A phenylalanine stands out on one helix of A-type ATP synthase subunit D from Desulfurococcus sp., offering its ring to side chains from neighboring helices of a 90-residue minibinder. Nothing here rests on binding measurements: every structure and every effect is a prediction.

The target: MAELLNVKPTRMELLNLKRRIQLAKKGHKLLKDKQDALVMEFFTIYDEALQLRRELNLKMKEAFEALQMAEIDVGTLRLKEISLSVKPNREVEIRKRNVMAVPVPLIEAESFKRNAGERGYAFVSSSAKVDLVAEKFEEVLDLAVRLAEVEETLKRLAREIEVTKRRVNALEYIIIPRMEATVKFIKQRLDEMERENFFRLKRVKALIEARGGS

The starting binder: SSISDAGIALVAELYGMQLIDAERRGDPEEAEQLRIFIHFLAQYGSPELRRRAADFLRDPTPDNLRRLYGEESMETAEIIRRILSEYRRH

A model of the two together, with the target as the first chain:
């Protein structure tokens, strides 16, 4: 037997409880619709993340191949020296936008691409293949930042889906059944009280008629 | 900057596992190329990311790679996996 709410078995409380059930069922439907919409949006963004990851993997292969070609051209030791001279890139601006009322990051940043002079290594002593490596790394970084934004969005959507699921489950399996069981209990108790009052009044009426009939 | 570091860490994770594998196989040419690649990549990150990358390159272990990549990314993957499992049953 489901747990019952602590309410008085009166006709007014029965009506109030029935009203509360209807509101809870409307809330359940709204949360279920929100859950379904969030799940749809999650999978749309998940497909984007998969595509970005495939693009990133291809660009990473290109960057690694460019590195291997540069190693042949300038030698391993020289390439390591050049890598130590690379200047840090600029910072990325982070803004927020809402997806289904969930605040998610929106990254608005200029490309990581730089001219050779901006990269920090000596122009005269570098080769065109080292410049290509830097260019490919910067393309990889542009994709990687976009993927990080998308994955953070997925994280936030997934957390909201889990919160919404818990609320839907509480209404569906705990709150609404408890209220419905309480309605049944109150109806049964009120029916019993009405039957008891009917027989009591019938007995009183019979006693009154017996006294007045004579 | 934390999003830039997260993007760089995603790239470093993939090639960091390859570095660990190359050292296990005893392939010093591939290992050196991967070290240079990860080092180049890390120069685009914050000073904190560069320090974590240097630590990993000095001692390429799965634990040091996890420190470079970040524990929050693992939590995210678990949450995503749970959603995929739950809602693909149709």
């Amino acid at each position: 037997m489901a747990e019952l709410l602590n309410v008085k078995p009166t006709r007014m409380e029965l009506l109030n409880l029935k009203r509360r059930i209807q509101l809870a069922k409307k809330g359940h439907k709204l949360l279920k619709d929100k859950q379904d919409a969030l799940v749809m949006e999650f999978f749309t963004i998940y497909d984007e993340a998969l595509q970005l990851r495939r693009e990133l993997n291809l660009k990473m292969k290109e960057a690694f191949e460019a590195l291997q070609m540069a190693e042949i051209d300038v030698g391993t030791l020289r390439l390591k020296e050049i890598s130590l001279s690379v200047k840090p890139n600029r910072e990325v601006e982070i803004r927020k936008r809402n997806v289904m009322a969930v605040p998610v990051p929106l990254i608005e940043a200029e490309s990581f691409k730089r001219n050779a002079g901006e990269r920090g290594y000596a122009f005269v002593s570098s080769s065109a293949k080292v410049d290509l490596v830097a260019e490919k790394f910067e393309e990889v970084l542009d994709l990687a930042v976009r993927l990080a934004e998308v994955e953070e969005t997925l994280k936030r959507l997934a957390r909201e889906i889990e919160v919404t699921k818990r609320r839907v489950n509480a209404l569906e399996y705990i709150i609404i059944p408890r209220m419905e069981a309480t309605v049944k209990f109150i109806k049964q108790r009120l029916d019993e009280m009405e039957r008891e009052n009917f027989f009591r009044l019938k007995r009183v009426k019979a006693l009154i008629e017996a006294r007045g009939g004579s | 900057s934390s999003i830039s570091d997260a993007g760089i860490a995603l790239v470093a994770e993939l090639y960091g596992m390859q570095l660990i594998d190359a050292e296990r196989r005893g392939d010093p040419e591939e290992a050196e190329q991967l070290r240079i690649f990860i080092h180049f990549l890390a120069q685009y990150g914050s000073p904190e990311l560069r320090r974590r990358a240097a630590d990993f390159l000095r001692d390429p272990t799965p634990d040091n790679l996890r420190r470079l990549y970040g524990e929050e990314s693992m939590e995210t993957a678990e949450i995503i996996r749970r959603i995929l499992s739950e809602y693909r049953r149709h």

That phenylalanine is the target's F64, met by binder helices 1 and 2. Binder helix 5 covers another patch, around the target's F42, F43 and A158. Each trial makes mutations in the current lead, the best binder so far.

Q: What do F40V and Q43N do in helix 2?

A: Predicted binding is about the same, so the start remains the current lead. Valine keeps the target's S83 and F137 but no longer reaches L67, L79, I82 or V86. The new asparagine hydrogen-bonds to the backbone of target V86, which may offset the lost packing.

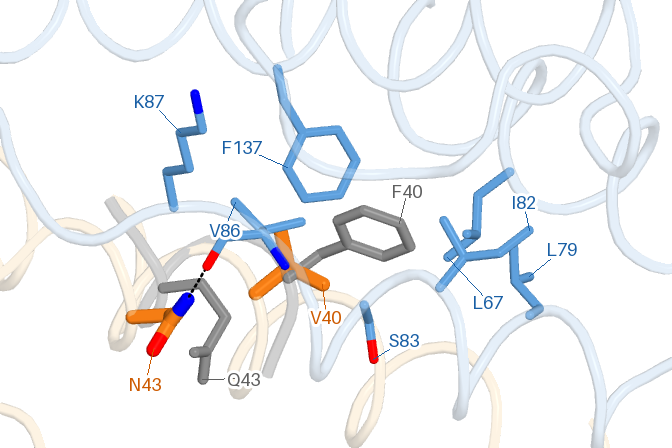
F40V and Q43N beside target L67, S83, V86 and F137, with old side chains gray, new ones orange and target residues blue. Dashes in these pictures mark polar contacts in a single prediction; the text counts only contacts that most of the models share.

Q: What if F40V is paired with Y87M instead?

A: Predicted binding is weaker, and the pair is dropped. Y87, on binder helix 5, hydrogen-bonds to the target's Q35 and lies against V39, F43 and I161. Methionine, with neither ring nor hydroxyl, keeps only F43. Since F40V was tolerated before, Y87M is the likelier cause, though it is not tested alone.

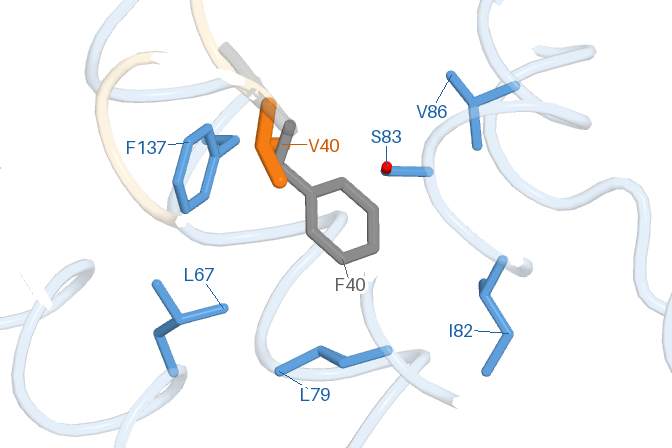
F40V among target L67, L79, S83 and F137.

Q: How do H39F and L84F fare?

A: They leave predicted binding essentially unchanged and are not kept. In helix 2, F39 trades the target's S83 for K80 while still touching target L84. In helix 5, the binder's F84 adds target F42 to F43 and Y46. Meanwhile, binder E32 loses its salt bridge to target K80, perhaps cancelling any gain.

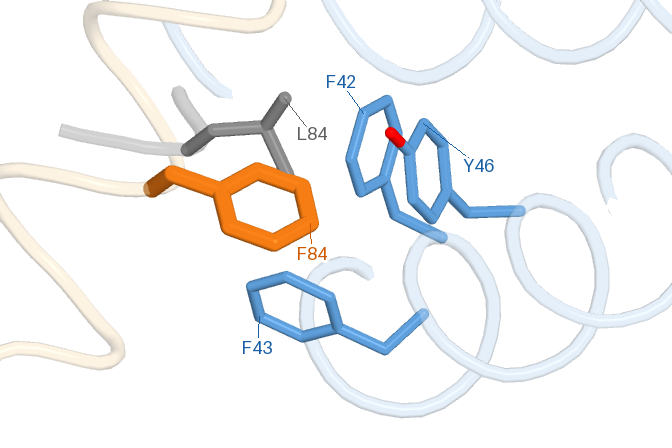
L84F beside target F42, F43 and Y46.

Q: What happens with F37E, H39F and Y87L?

A: Predicted binding is far weaker, and the set is discarded. The binder cannot be placed reliably, so only the old contacts offer clues. Binder F37 sat among the target's A63, F64, L67 and F137, a greasy pocket where burying a charge should be costly. Leucine also cannot make Y87's hydrogen bond, so the blame may be shared.

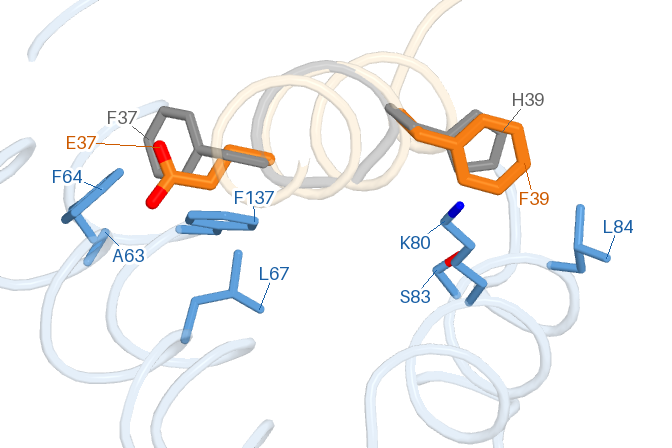
F37E and H39F with target F64, L67, L84 and F137.

Q: And Y15I, I80E and I83Y together?

A: There is little change in predicted binding, and the current lead stays. In helix 1, I15 keeps target M60 but loses F64. In helix 5, E80 leaves target F42 for F43 and a hydrogen bond to Y46, while Y83 keeps target A158 but loses F42 and I161. The gains and losses may balance.

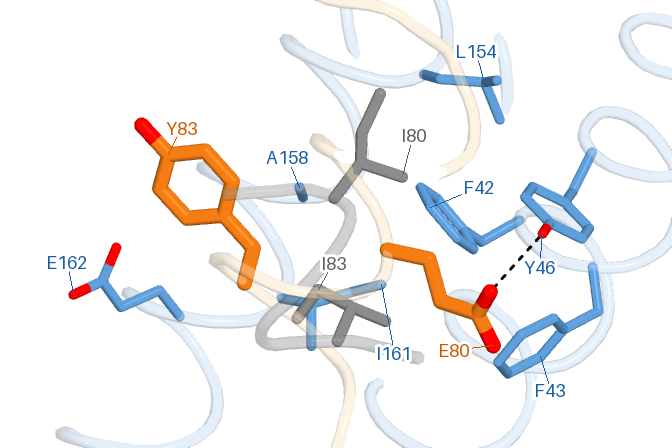
I80E and I83Y near target F42, Y46, A158 and I161.

Q: What does I83V do alone?

A: Predicted binding is stronger, making this the current lead. Valine still touches the target's F42 and A158 but gives up I161, and nearby, binder I79 picks up target K155. A slightly smaller hydrophobic side chain may let helix 5 settle more comfortably.

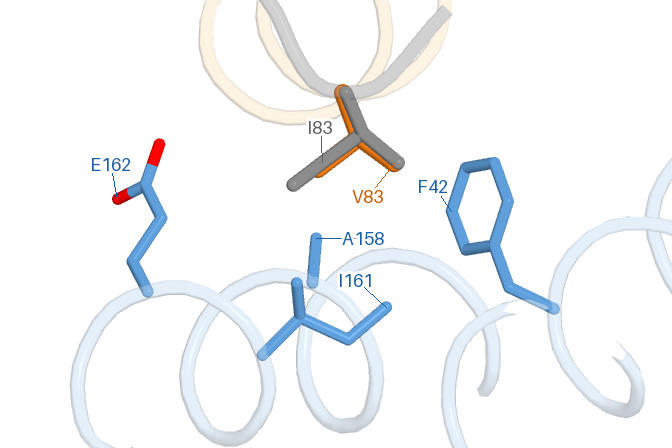
I83V beside target F42, A158, I161 and E162.

Q: What comes of adding E30L and L84A?

A: The pair strengthens predicted binding and joins I83V in the current lead. E30, in helix 2, had no steady partner, whereas leucine rests against the target's F64, a natural match for a nonpolar side chain. Alanine at 84 touches target F42, F43 and Y46 as leucine did, with less bulk. Either mutation could be responsible, or both.

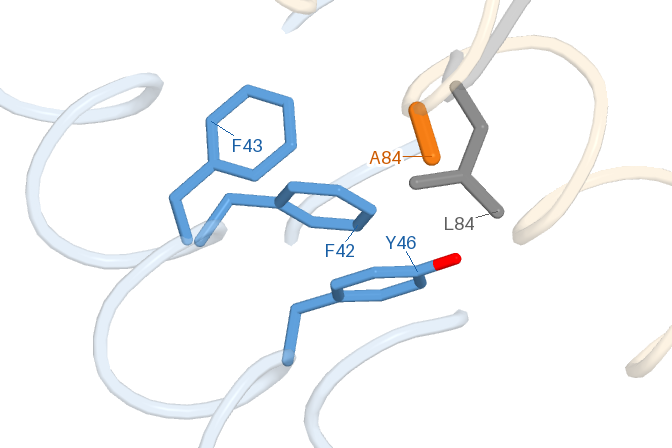
L84A facing target F42, F43 and Y46.

Q: How about Y15I with Y44K?

A: Predicted binding holds roughly level, and neither is kept. I15 loses target F64 and only grazes M60. In helix 2, K44 gives up the tyrosine's contacts with target V86, F137 and E138, keeps L141, gains N89 and approaches the like-charged R114. The contacts do not explain why this costs so little.

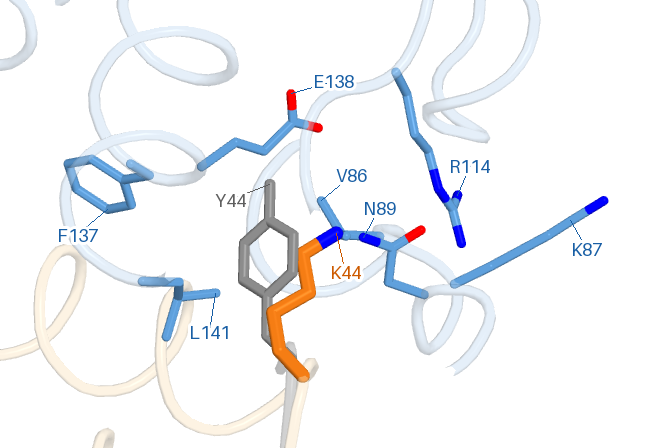
Y44K near target N89, R114, F137 and L141.

Q: What does the charge reversal E29R do?

A: It makes no appreciable difference to predicted binding, so the current lead stands. The helix 2 glutamate had no lasting contact, while arginine forms a salt bridge with the target's E71. Such bridges often earn little when water competes for both charges.

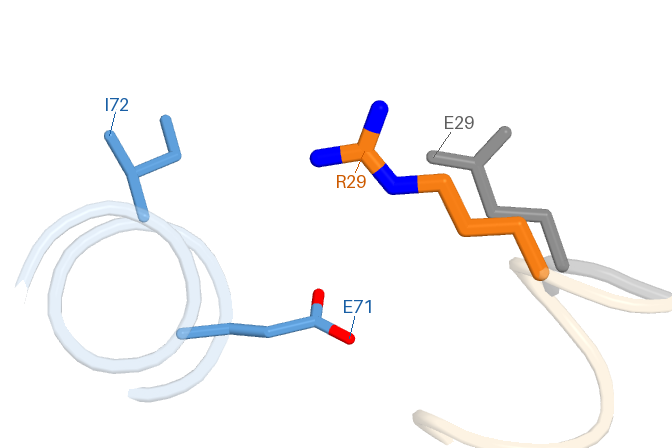
E29R beside target E71 and I72.

Q: What follows from G7A and F40I?

A: Predicted binding is much as before, and both are set aside. Alanine gives helix 1 a methyl group against the target's A144 and V145, which glycine only brushed. Isoleucine at 40 keeps target S83 and F137 but loses L67, L79 and V86, possibly an even trade.

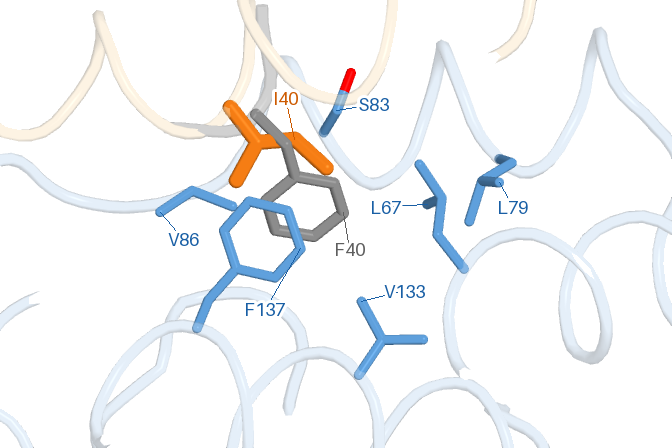
F40I among target L67, L79, S83, V86 and F137.

Q: How does the binder take F40W, S73G and E86R?

A: With about the same predicted binding, so nothing carries forward. Tryptophan loses target L79 but reaches I82, V133 and A134. In helix 5, position 73 has no steady contact either way, and R86 swaps a salt bridge with target K165 for one with E162. The larger ring brings no evident net benefit in this company.

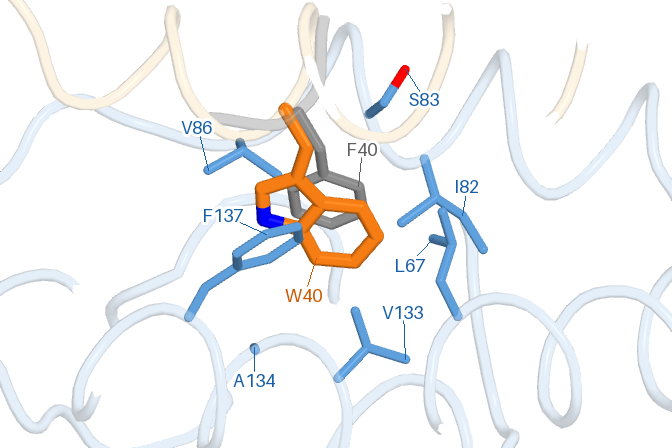
F40W among target L67, I82, V133, A134 and F137.

Q: What about F40M, T76K and A84M?

A: Predicted binding weakens, and the current lead is retained. Methionine at 40 loses target L67 and L79. K76 and M84 keep their predecessors' neighbors, but the lysine puts a positive charge by target K155, and binder I80 loses target Y46 and E151. Helix 5 may sit less well, though no single mutation can be blamed.

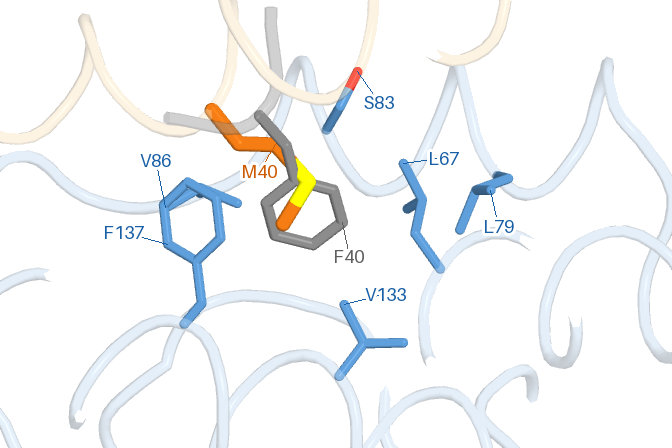
F40M with target L67, L79, V86 and F137.

Q: What is the effect of Q33W, H39R and I79W?

A: Predicted binding becomes far weaker, and all three are dropped. No dependable bound structure emerges. Binder Q33 had hydrogen-bonded to the target's Q68 and E71, H39 had touched target S83 and L84, and I79 had fitted against target K155, A158, R159 and E162. Tryptophans may be too bulky for these spots, and the arginine could contribute too.

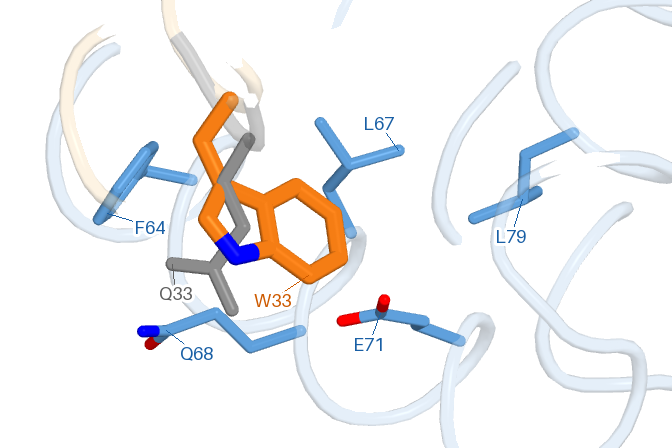
Q33W near target F64, L67, Q68 and E71.

Q: What do S4R, A6R and E29R do together?

A: Predicted binding is slightly stronger, and all three enter the current lead. In helix 1, R4 hardly meets the target, like the serine before it. Where A6 only skimmed target A148, R6 forms a salt bridge with target E152, albeit near the positive K155. R29 again pairs with target E71. Because E29R alone changed little, R6 is a plausible but unproven contributor.

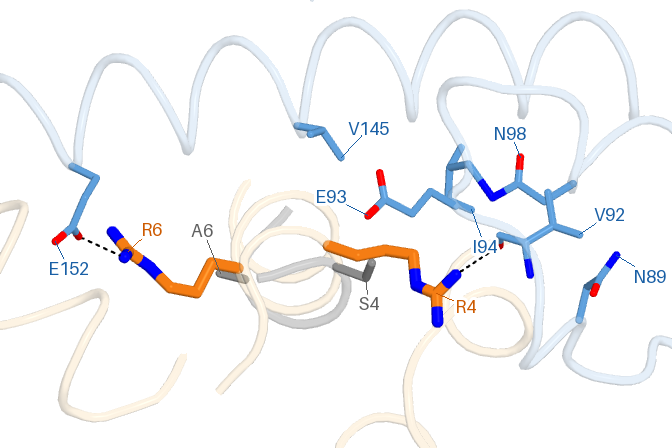
S4R and A6R with target N89, V92, V145 and E152.

Q: How do R35K, F40M and E86R compare?

A: Predicted binding barely moves, and none is adopted. Position 35, in helix 2, has no steady contact with either side chain. M40 keeps target S83 and F137 but loses V86, while R86 gives up the bridge to target K165 and scarcely reaches E162. A new bridge from binder R4 to target E91 may compensate.

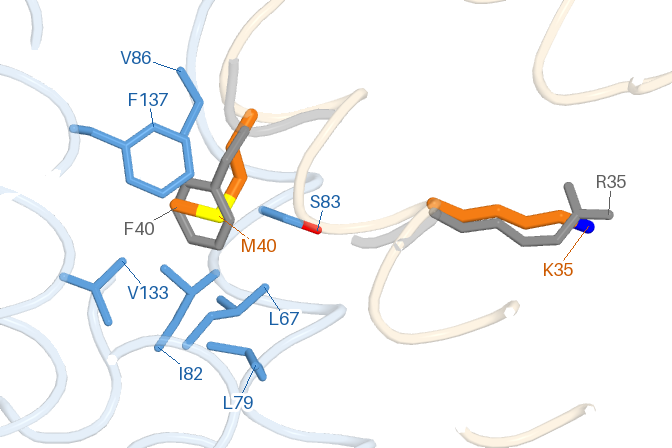
F40M and R35K with target L79, S83, V86 and F137.

The best design overall carries S4R, A6R, E29R, E30L, I83V and L84A. Its predicted binding is far stronger than the start's, and its interface is modelled with confidence.

Its sequence: SSIRDRGIALVAELYGMQLIDAERRGDPRLAEQLRIFIHFLAQYGSPELRRRAADFLRDPTPDNLRRLYGEESMETAEIIRRVASEYRRH

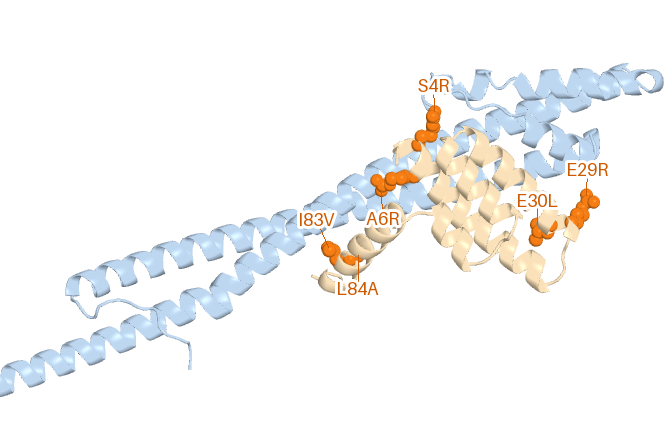
The final complex, with the target pale blue, the binder pale orange and side chains that differ from the start as orange spheres.

So what does this target want? Around its F64 and F137, the predictions favor a hydrophobic binder face built from L30, L34, I36, F37 and L41, with Q33 supplying hydrogen bonds. Binder position 40 appears to accept hydrophobic side chains of several sizes, though no replacement set improves on the phenylalanine design. Along helix 5, the favored arrangement is isoleucine at 79, compact nonpolar residues at 83 and 84, and a tyrosine at 87 that both packs and hydrogen-bonds. Arginines facing the target's E152 and E71 accompany only a slight gain.

The combinations to avoid, by these predictions, are those that put a charge at binder position 37, replace Y87 with an aliphatic residue, bring tryptophans to 33 and 79, or join K76 with methionines at 40 and 84. Each warning comes from mutations made together, so it applies most firmly to the full set.